Ranking changes to a minibinder for an AraC-type domain

The starting design is an 87-residue minibinder that sits against a bacterial AraC-type arabinose-binding/dimerisation domain, pairing a strand with the target and bringing two helices alongside.

Target: MSDDVGYDPTKPLGNIGDEIVFENEHVRVWGLSLDPGERQPWHRHDLPYIVVPLTDGDNEMIFSDGRRKPTKETPGTALWREPGIPHELINRSGWRYRNILVELKLPGFSKS

Starting design: DEDDEIVIDLVHPPGPKAIREIARAIRRRVRAQRRITRKYERIQRENGGTVSDAVIRRAAREFKRAARRFRRALRRILRKAKREAQR

A model of the two together, with the target as the first chain:
């Protein structure tokens, strides 16, 4: 495991969460848990989605084009996001970060 | 703006009116995406099953425009709902 390693397009992308906790014809819901310093490996969102933090979050998104975006998250909010380029998520806090991620199966996004 | 987060307040969530407005915005985006898809499927058929890079880029711009309109609408609806919840 290394910090600041760029995106490697020869490696398969990972899942957008640890496990699917619910799915039907409208949504797919994932759970994610990251220990301090842990990285969610490179992944890509092919659907619009909502992030629901379950803990405070102090994270950094690193995108395949080199952009970095620090994020601060608070339980009691949700974040709307769109499909994008591959990225990693790194827990920059000293506590375990947890969220729920809800993918929306909208027409035109659910099939390539 | 693409960089601004769209935040939904779950402690003081949008009311029924805002939810209906969001639903309408989603339907408008879905309809727009269907129209774009049908347009470019027709162009592909009319060109013997192929499309140029220029046509692909044009389709991508149209989909991006629909997404931007939706995000602006969603941000506007949520901002209004938050103001009304604070009154």
């Amino acid at each position: 495991m290394s910090d600041d390693v760029g995106y490697d397009p020869t490696k398969p992308l990972g899942n957008i969460g640890d496990e699917i906790v619910f799915e039907n014809e409208h949504v797919r819901v994932w759970g994610l848990s990251l220990d301090p310093g842990e990285r969610q490996p490179w992944h890509r969102h092919d659907l619009p989605y909502i992030v629901v933090p379950l803990t405070d979050g102090d994270n950094e998104m690193i995108f395949s084009d080199g952009r970095r975006k620090p994020t601060k998250e608070t339980p009691g909010t949700a974040l709307w996001r769109e499909p994008g380029i591959p990225h990693e998520l790194i827990n920059r806090s000293g506590w375990r970060y947890r969220n729920i991620l809800v993918e929306l199966k909208l027409p035109g996004f659910s099939k390539s | 703006d693409e960089d601004d987060e769209i935040v939904i307040d779950l402690v003081h969530p949008p009311g029924p009116k805002a939810i209906r407005e969001i639903a309408r915005a989603i339907r408008r985006r879905v309809r727009a995406q269907r129209r774009i898809t049908r347009k470019y499927e027709r162009i592909q058929r009319e060109n013997g099953g192929t499309v140029s890079d220029a046509v692909i880029r044009r389709a991508a711009r149209e989909f991006k425009r629909a997404a931007r309109r939706f995000r602006r609408a969603l941000r506007r609806i949520l901002r209004k709902a938050k103001r009304e919840a604070q009154r």

Binder Ile6, Ile8 and Leu10 form backbone hydrogen bonds with target Trp80, Ala78 and Gly76, respectively. Salt bridges join binder Glu5 to target Lys69 and Arg81, and binder Arg29 to target Glu82. The binder's second helix rests on target Trp80 and Glu82.

All structures and outcomes here are computed, and no binding has been measured. Each design makes changes to the incumbent, the best binder so far.

1. Does the design with I56Y and R71V bind less or more avidly than the start? Prediction: Far less avidly. In the second helix, Arg71 originally touches target Glu82, while Ile56 has no steady partner. The variant has no reliable placement, and neither change can be blamed alone.

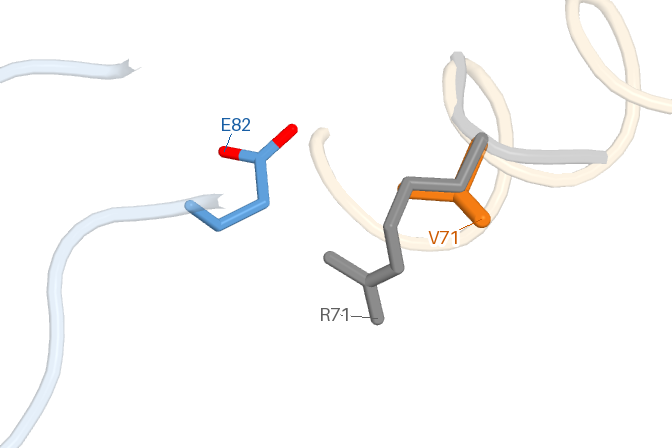
R71V overlaid on the earlier pose near target Glu82, with the old side chain gray, the new one orange and the target blue. Throughout, dashed lines are the polar contacts of just the one model drawn; the description keeps to bonds found in a majority of the models.

2. Does I6Y undermine what the incumbent does well? Prediction: Yes, severely. Strand residue Ile6 both hydrogen-bonds to target Trp80 and lies against it. With tyrosine no convincing complex forms, perhaps because the larger ring crowds the strand pairing.

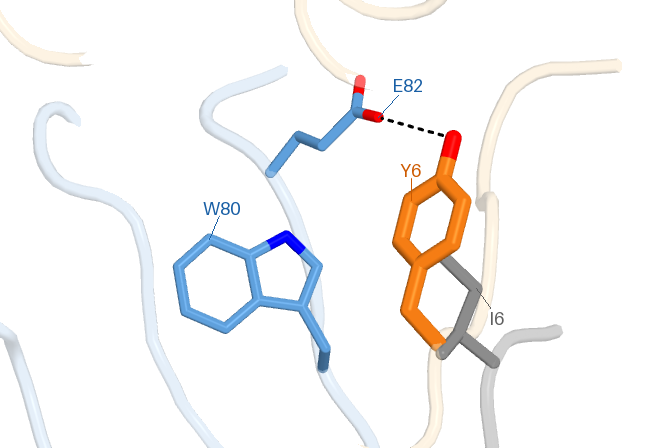
I6Y beside target Trp80 and Glu82.

3. Should L74G be avoided? Prediction: Yes, binding drops sharply. Leu74, in the second helix, rests against target Trp80, and glycine gives up that contact, probably leaving the ring less covered. Binder Ile8 also stops packing against target Ala78, although binder Ala67 now meets target Glu82.

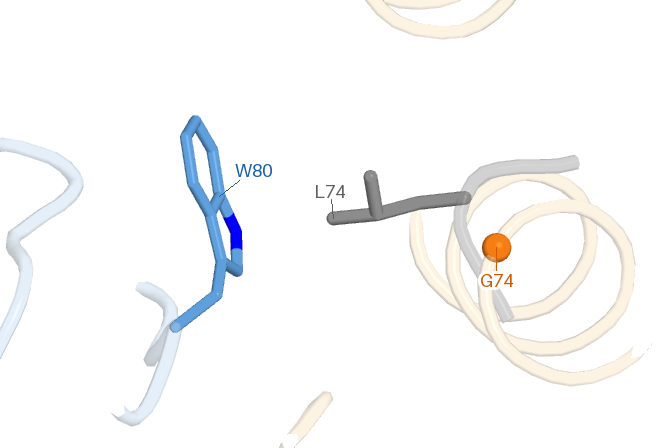
L74G beside target Trp80.

4. Do Q33N and R71N leave the target bound more firmly? Prediction: No, far less firmly. Gln33, in the first helix, grazes target Gly108 and Phe109, while Arg71 meets target Glu82. With both shortened, the binder's position is uncertain, and their effects cannot be separated.

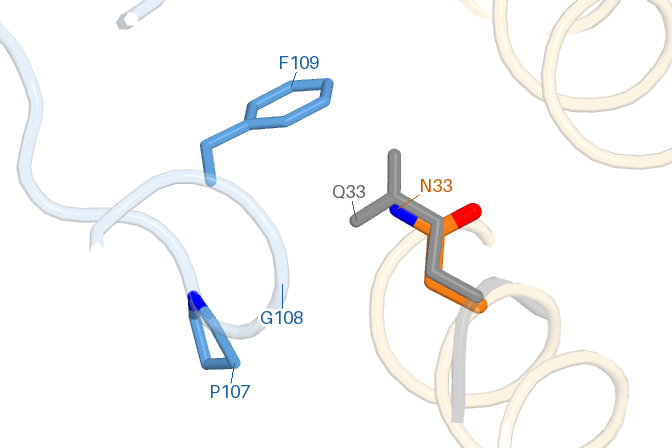
Q33N overlaid on the earlier pose near target Pro107, Gly108 and Phe109.

5. Would V11L and E46R make the design bind any differently? Prediction: Yes, more strongly. In the loop after the strand, Val11 hardly reaches target Gly76, whereas the longer leucine settles against it. Binder Ile26 also gains contact with target Leu106. Position 46 has no steady partner either way, so leucine is the likelier contributor, though it is not tested alone. Both changes carry forward.

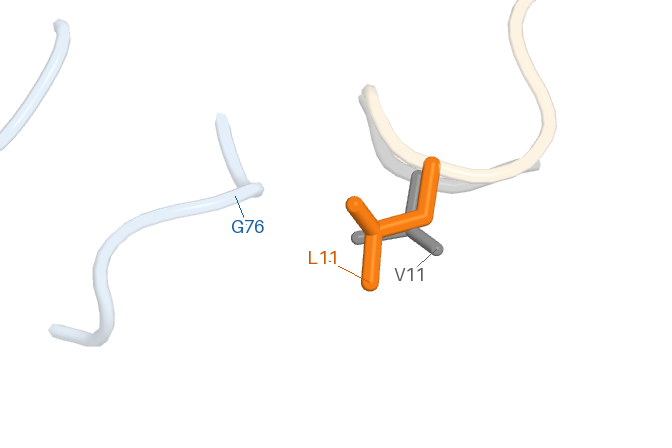
V11L beside target Gly76.

6. Does the V7H design bind less or more avidly than the incumbent? Prediction: Far less avidly. Val7 lies against target Thr77 and Leu79, and with histidine there is no dependable pose. A small, branched, strand-favoring side chain may suit this spot better than a polar ring.

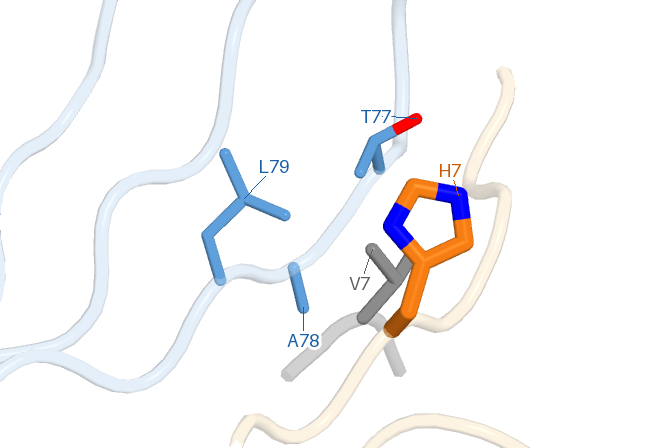
V7H beside target Thr77, Ala78 and Leu79.

7. Do D3G and R29M undermine the incumbent's hold? Prediction: Yes, badly. Loop residue Asp3 has no lasting contact, but Arg29, in the first helix, pairs with target Glu82 and touches Phe109. The variant cannot be placed reliably. Methionine's lack of charge is a plausible cause, though glycine may contribute.

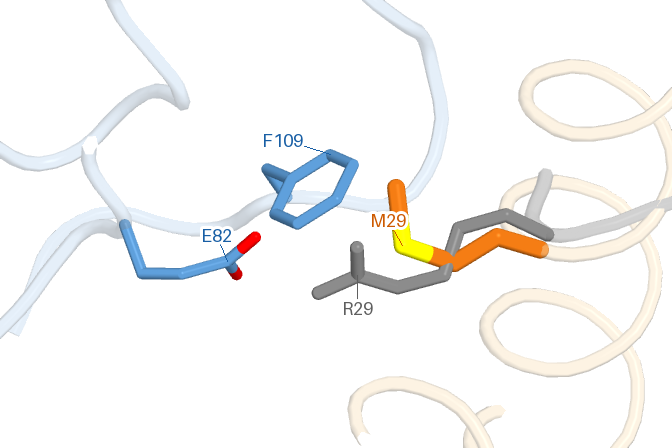
R29M overlaid on the earlier pose near target Glu82 and Phe109.

8. Should the combination of I6W, R34W and L74I be avoided? Prediction: Yes, binding falls steeply. Binder Ile6 and Leu74 both touch target Trp80, and Arg34, in the first helix, touches target Pro107. No clear arrangement survives. Altered packing around Trp80 could be responsible, but no change is isolated.

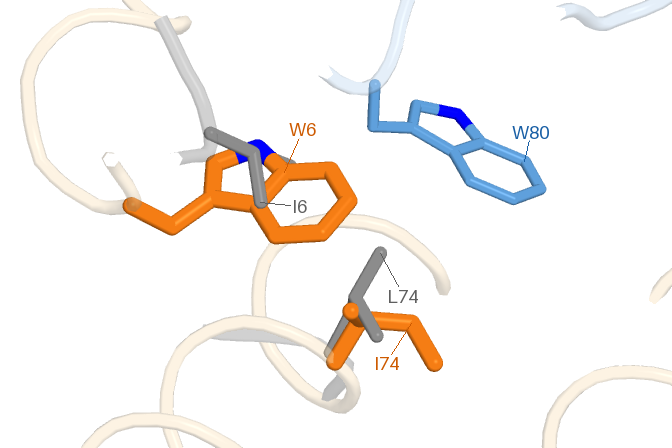
I6W and L74I overlaid on the earlier pose near target Trp80.

9. Do V7L, L11S and R29V leave the target held more firmly? Prediction: No, much less firmly. The old residues meet target Thr77 and Leu79 from the strand, Gly76 from the loop, and Glu82 and Phe109 from the first helix. The variant finds no settled position, possibly because it disturbs packing and removes a salt bridge at once.

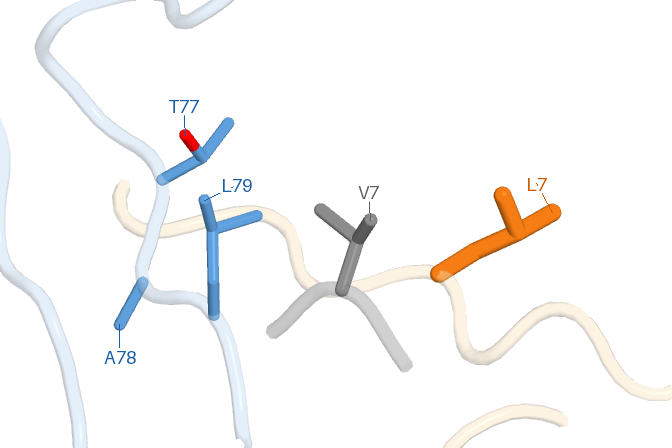
V7L overlaid on the earlier pose near target Thr77, Ala78 and Leu79.

10. Would the design with E5W and R71H bind any differently? Prediction: Yes, far more weakly. Glu5, just before the strand, forms a salt bridge with target Arg81, and Arg71 touches target Glu82. Replacing both leaves the docking uncertain. Tryptophan cannot keep the bridge, which may be part of the reason.

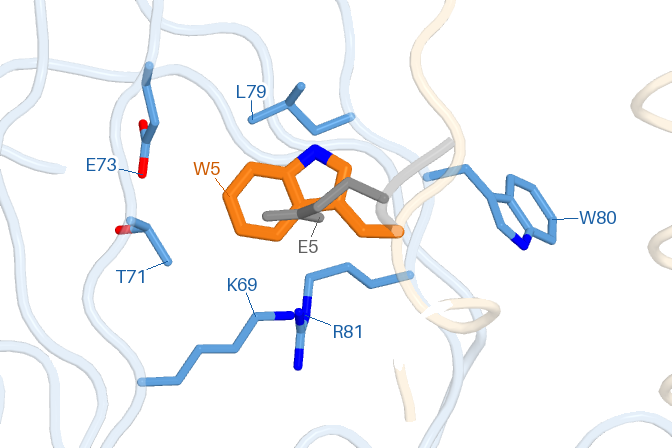
E5W with nearby target residues, including Lys69, Leu79 and Arg81.

11. Does the design with R29Y and V30R bind less or more avidly? Prediction: Far less avidly. In the first helix, Arg29 engages target Glu82 and Phe109, while Val30 touches target Pro107. No trustworthy pose emerges, suggesting that an arginine one position along does not make up for the original charge pair and nonpolar contact.

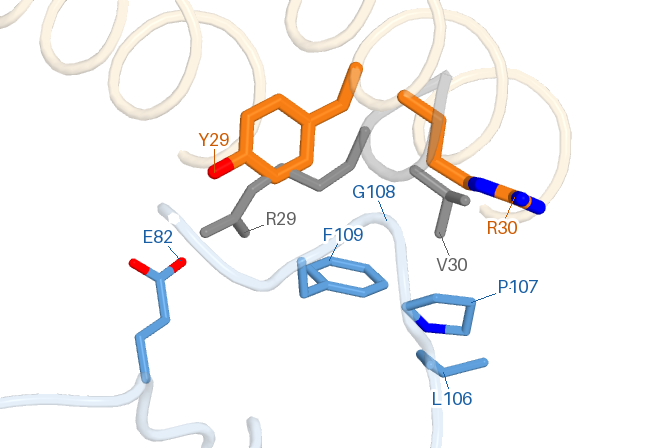
R29Y and V30R near target Glu82, Leu106, Pro107 and Phe109.

12. Does A60Q undermine what the incumbent does well? Prediction: No, it builds on it. Neither residue at this second-helix position steadily touches the target, so direct contacts do not explain the gain. The pose shifts: binder Gln33 hydrogen-bonds to the backbone of target Pro107, and binder Glu5 and Arg29 reach target Leu79 and Leu106, respectively. Binder Ile8, Ile26 and Arg29 lose their respective packing against target Ala78, Leu106 and Phe109. A60Q carries forward.

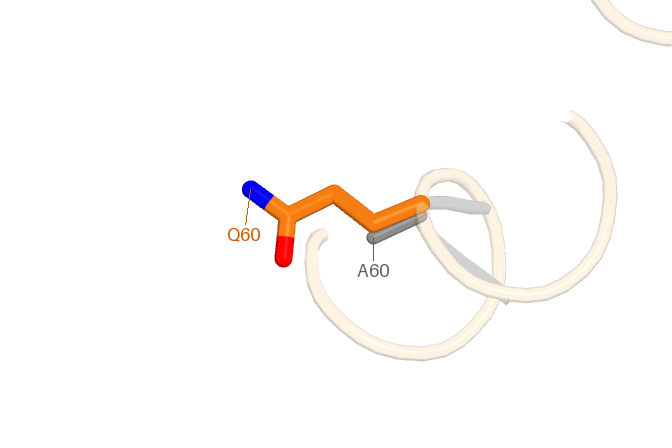
A60Q, with the old binder overlaid on the new pose and no target residue close enough to draw.

13. Should R71V on its own be avoided? Prediction: Yes, binding drops sharply. Arg71 lies against target Glu82, and with valine the binder has no reliable placement. This incumbent seems to depend on a longer or more polar side chain beside that acid.

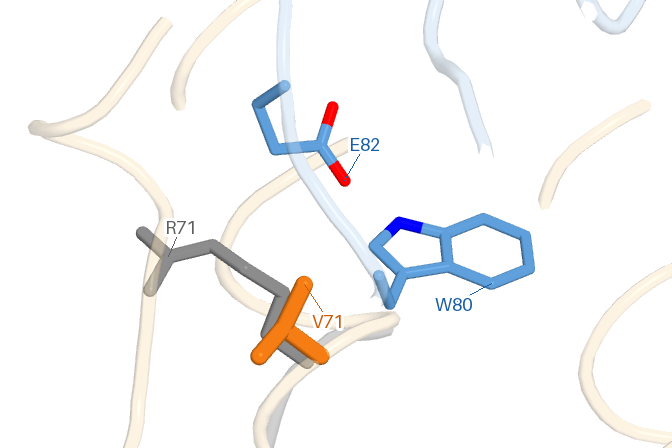
R71V overlaid on the earlier pose near target Trp80 and Glu82.

14. Do Q33V, T37S and R71N leave the target bound more firmly? Prediction: No, less firmly. In the first helix, Val33 still touches target Pro107 but loses glutamine's hydrogen bond to its backbone. Ser37 only brushes the loop, losing threonine's hydrogen bond to target Gly108. Asn71 keeps contact with target Glu82 and adds hydrogen bonds to it and Trp80, while binder Val30 and Ile56 lose target Pro107 and Phe109, respectively. The losses along the loop appear to outweigh the gains.

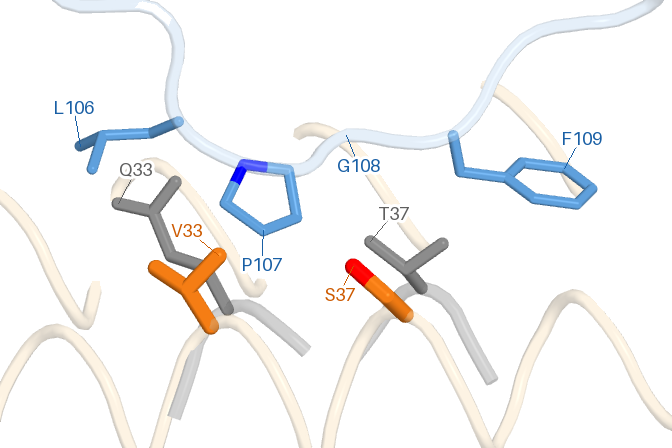
T37S and Q33V beside target Leu106, Pro107, Gly108 and Phe109.

15. Would I26W, I56Y and R71V make the design bind any differently? Prediction: Yes, more strongly. Ile26, in the first helix, has no steady partner, but the broad tryptophan ring reaches target Trp80, Leu104 and Leu106. Tyr56 keeps isoleucine's contacts with target Phe109 and Lys111, and Val71 still touches target Glu82. Binder Val30 moves from target Pro107 to Leu106, and binder Gln44 hydrogen-bonds to the backbone of target Ser110. New hydrophobic packing may explain why the pair from design 1 is now tolerated, but the incumbent also differs, so I26W cannot take sole credit. All three carry forward.

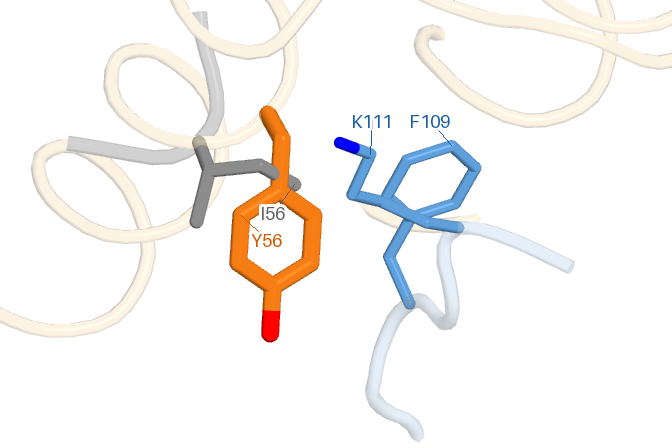
I56Y beside target Phe109 and Lys111.

16. Does the G49E design bind less or more avidly than the incumbent? Prediction: About equally avidly. Loop residue Gly49 has no steady contact, and glutamate merely skims target Ser112. Binder Arg29 gains contact with target Pro48, and binder Gln60 hydrogen-bonds to the backbone of target Phe109, but binder Gln44 loses its bond to target Ser110. These shifts may cancel, and the incumbent stays.

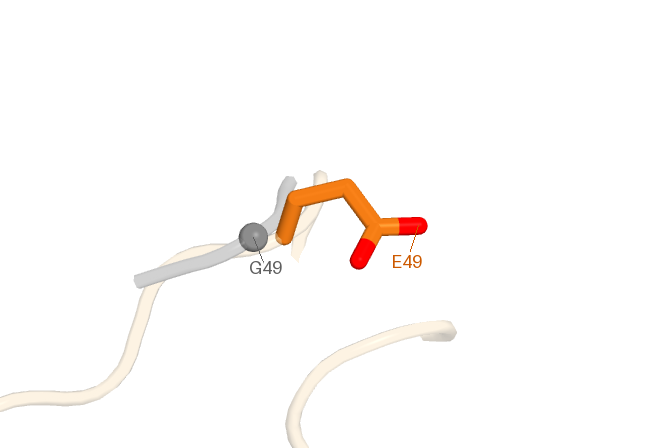
G49E, with no target residue close enough to draw.

The best overall is design 15, which carries V11L, I26W, E46R, I56Y, A60Q and R71V. It ranks far above the start, with a confidently predicted interface.

Final design: DEDDEIVIDLLHPPGPKAIREIARAWRRRVRAQRRITRKYERIQRRNGGTVSDAVYRRAQREFKRAARRFVRALRRILRKAKREAQR

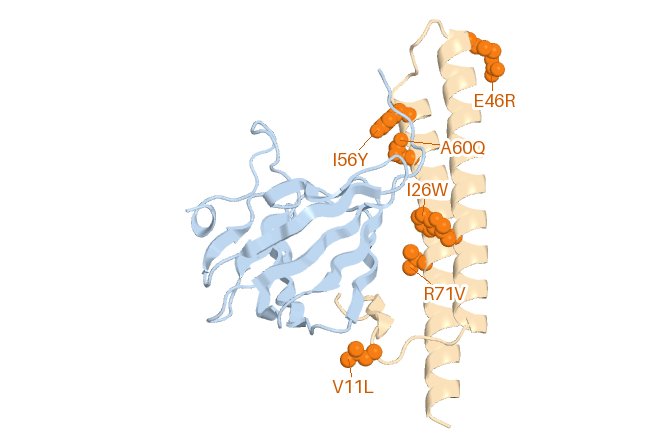
The final complex, with the target pale blue, the binder pale orange and side chains that differ from the start as orange spheres.

The predictions favor a binder that pairs its backbone with target Gly76 through Trp80, using branched nonpolar residues at binder positions 6 and 7 and leucines at 10 and 11. They favor hydrophobic cover for target Trp80 from binder Trp26, Phe70 and Leu74, along with complementary charges: binder Glu5 for target Lys69 and Arg81, and binder Arg29 for target Glu82. Along the target's Leu106 to Lys111 loop, binder Gln33, Thr37 and Gln44 offer hydrogen bonds to the backbone, while binder Tyr40, Tyr56 and Phe63 bring aromatic packing to target Phe109.

The predictions disfavor rings at binder positions 6 and 7, glycine at 74, and combinations that remove the charges at 5 or 29 or the hydrogen bonds at 33 and 37. Position 71 depends on context: valine is costly alone and fares well only in the design that also has Trp26 and Tyr56.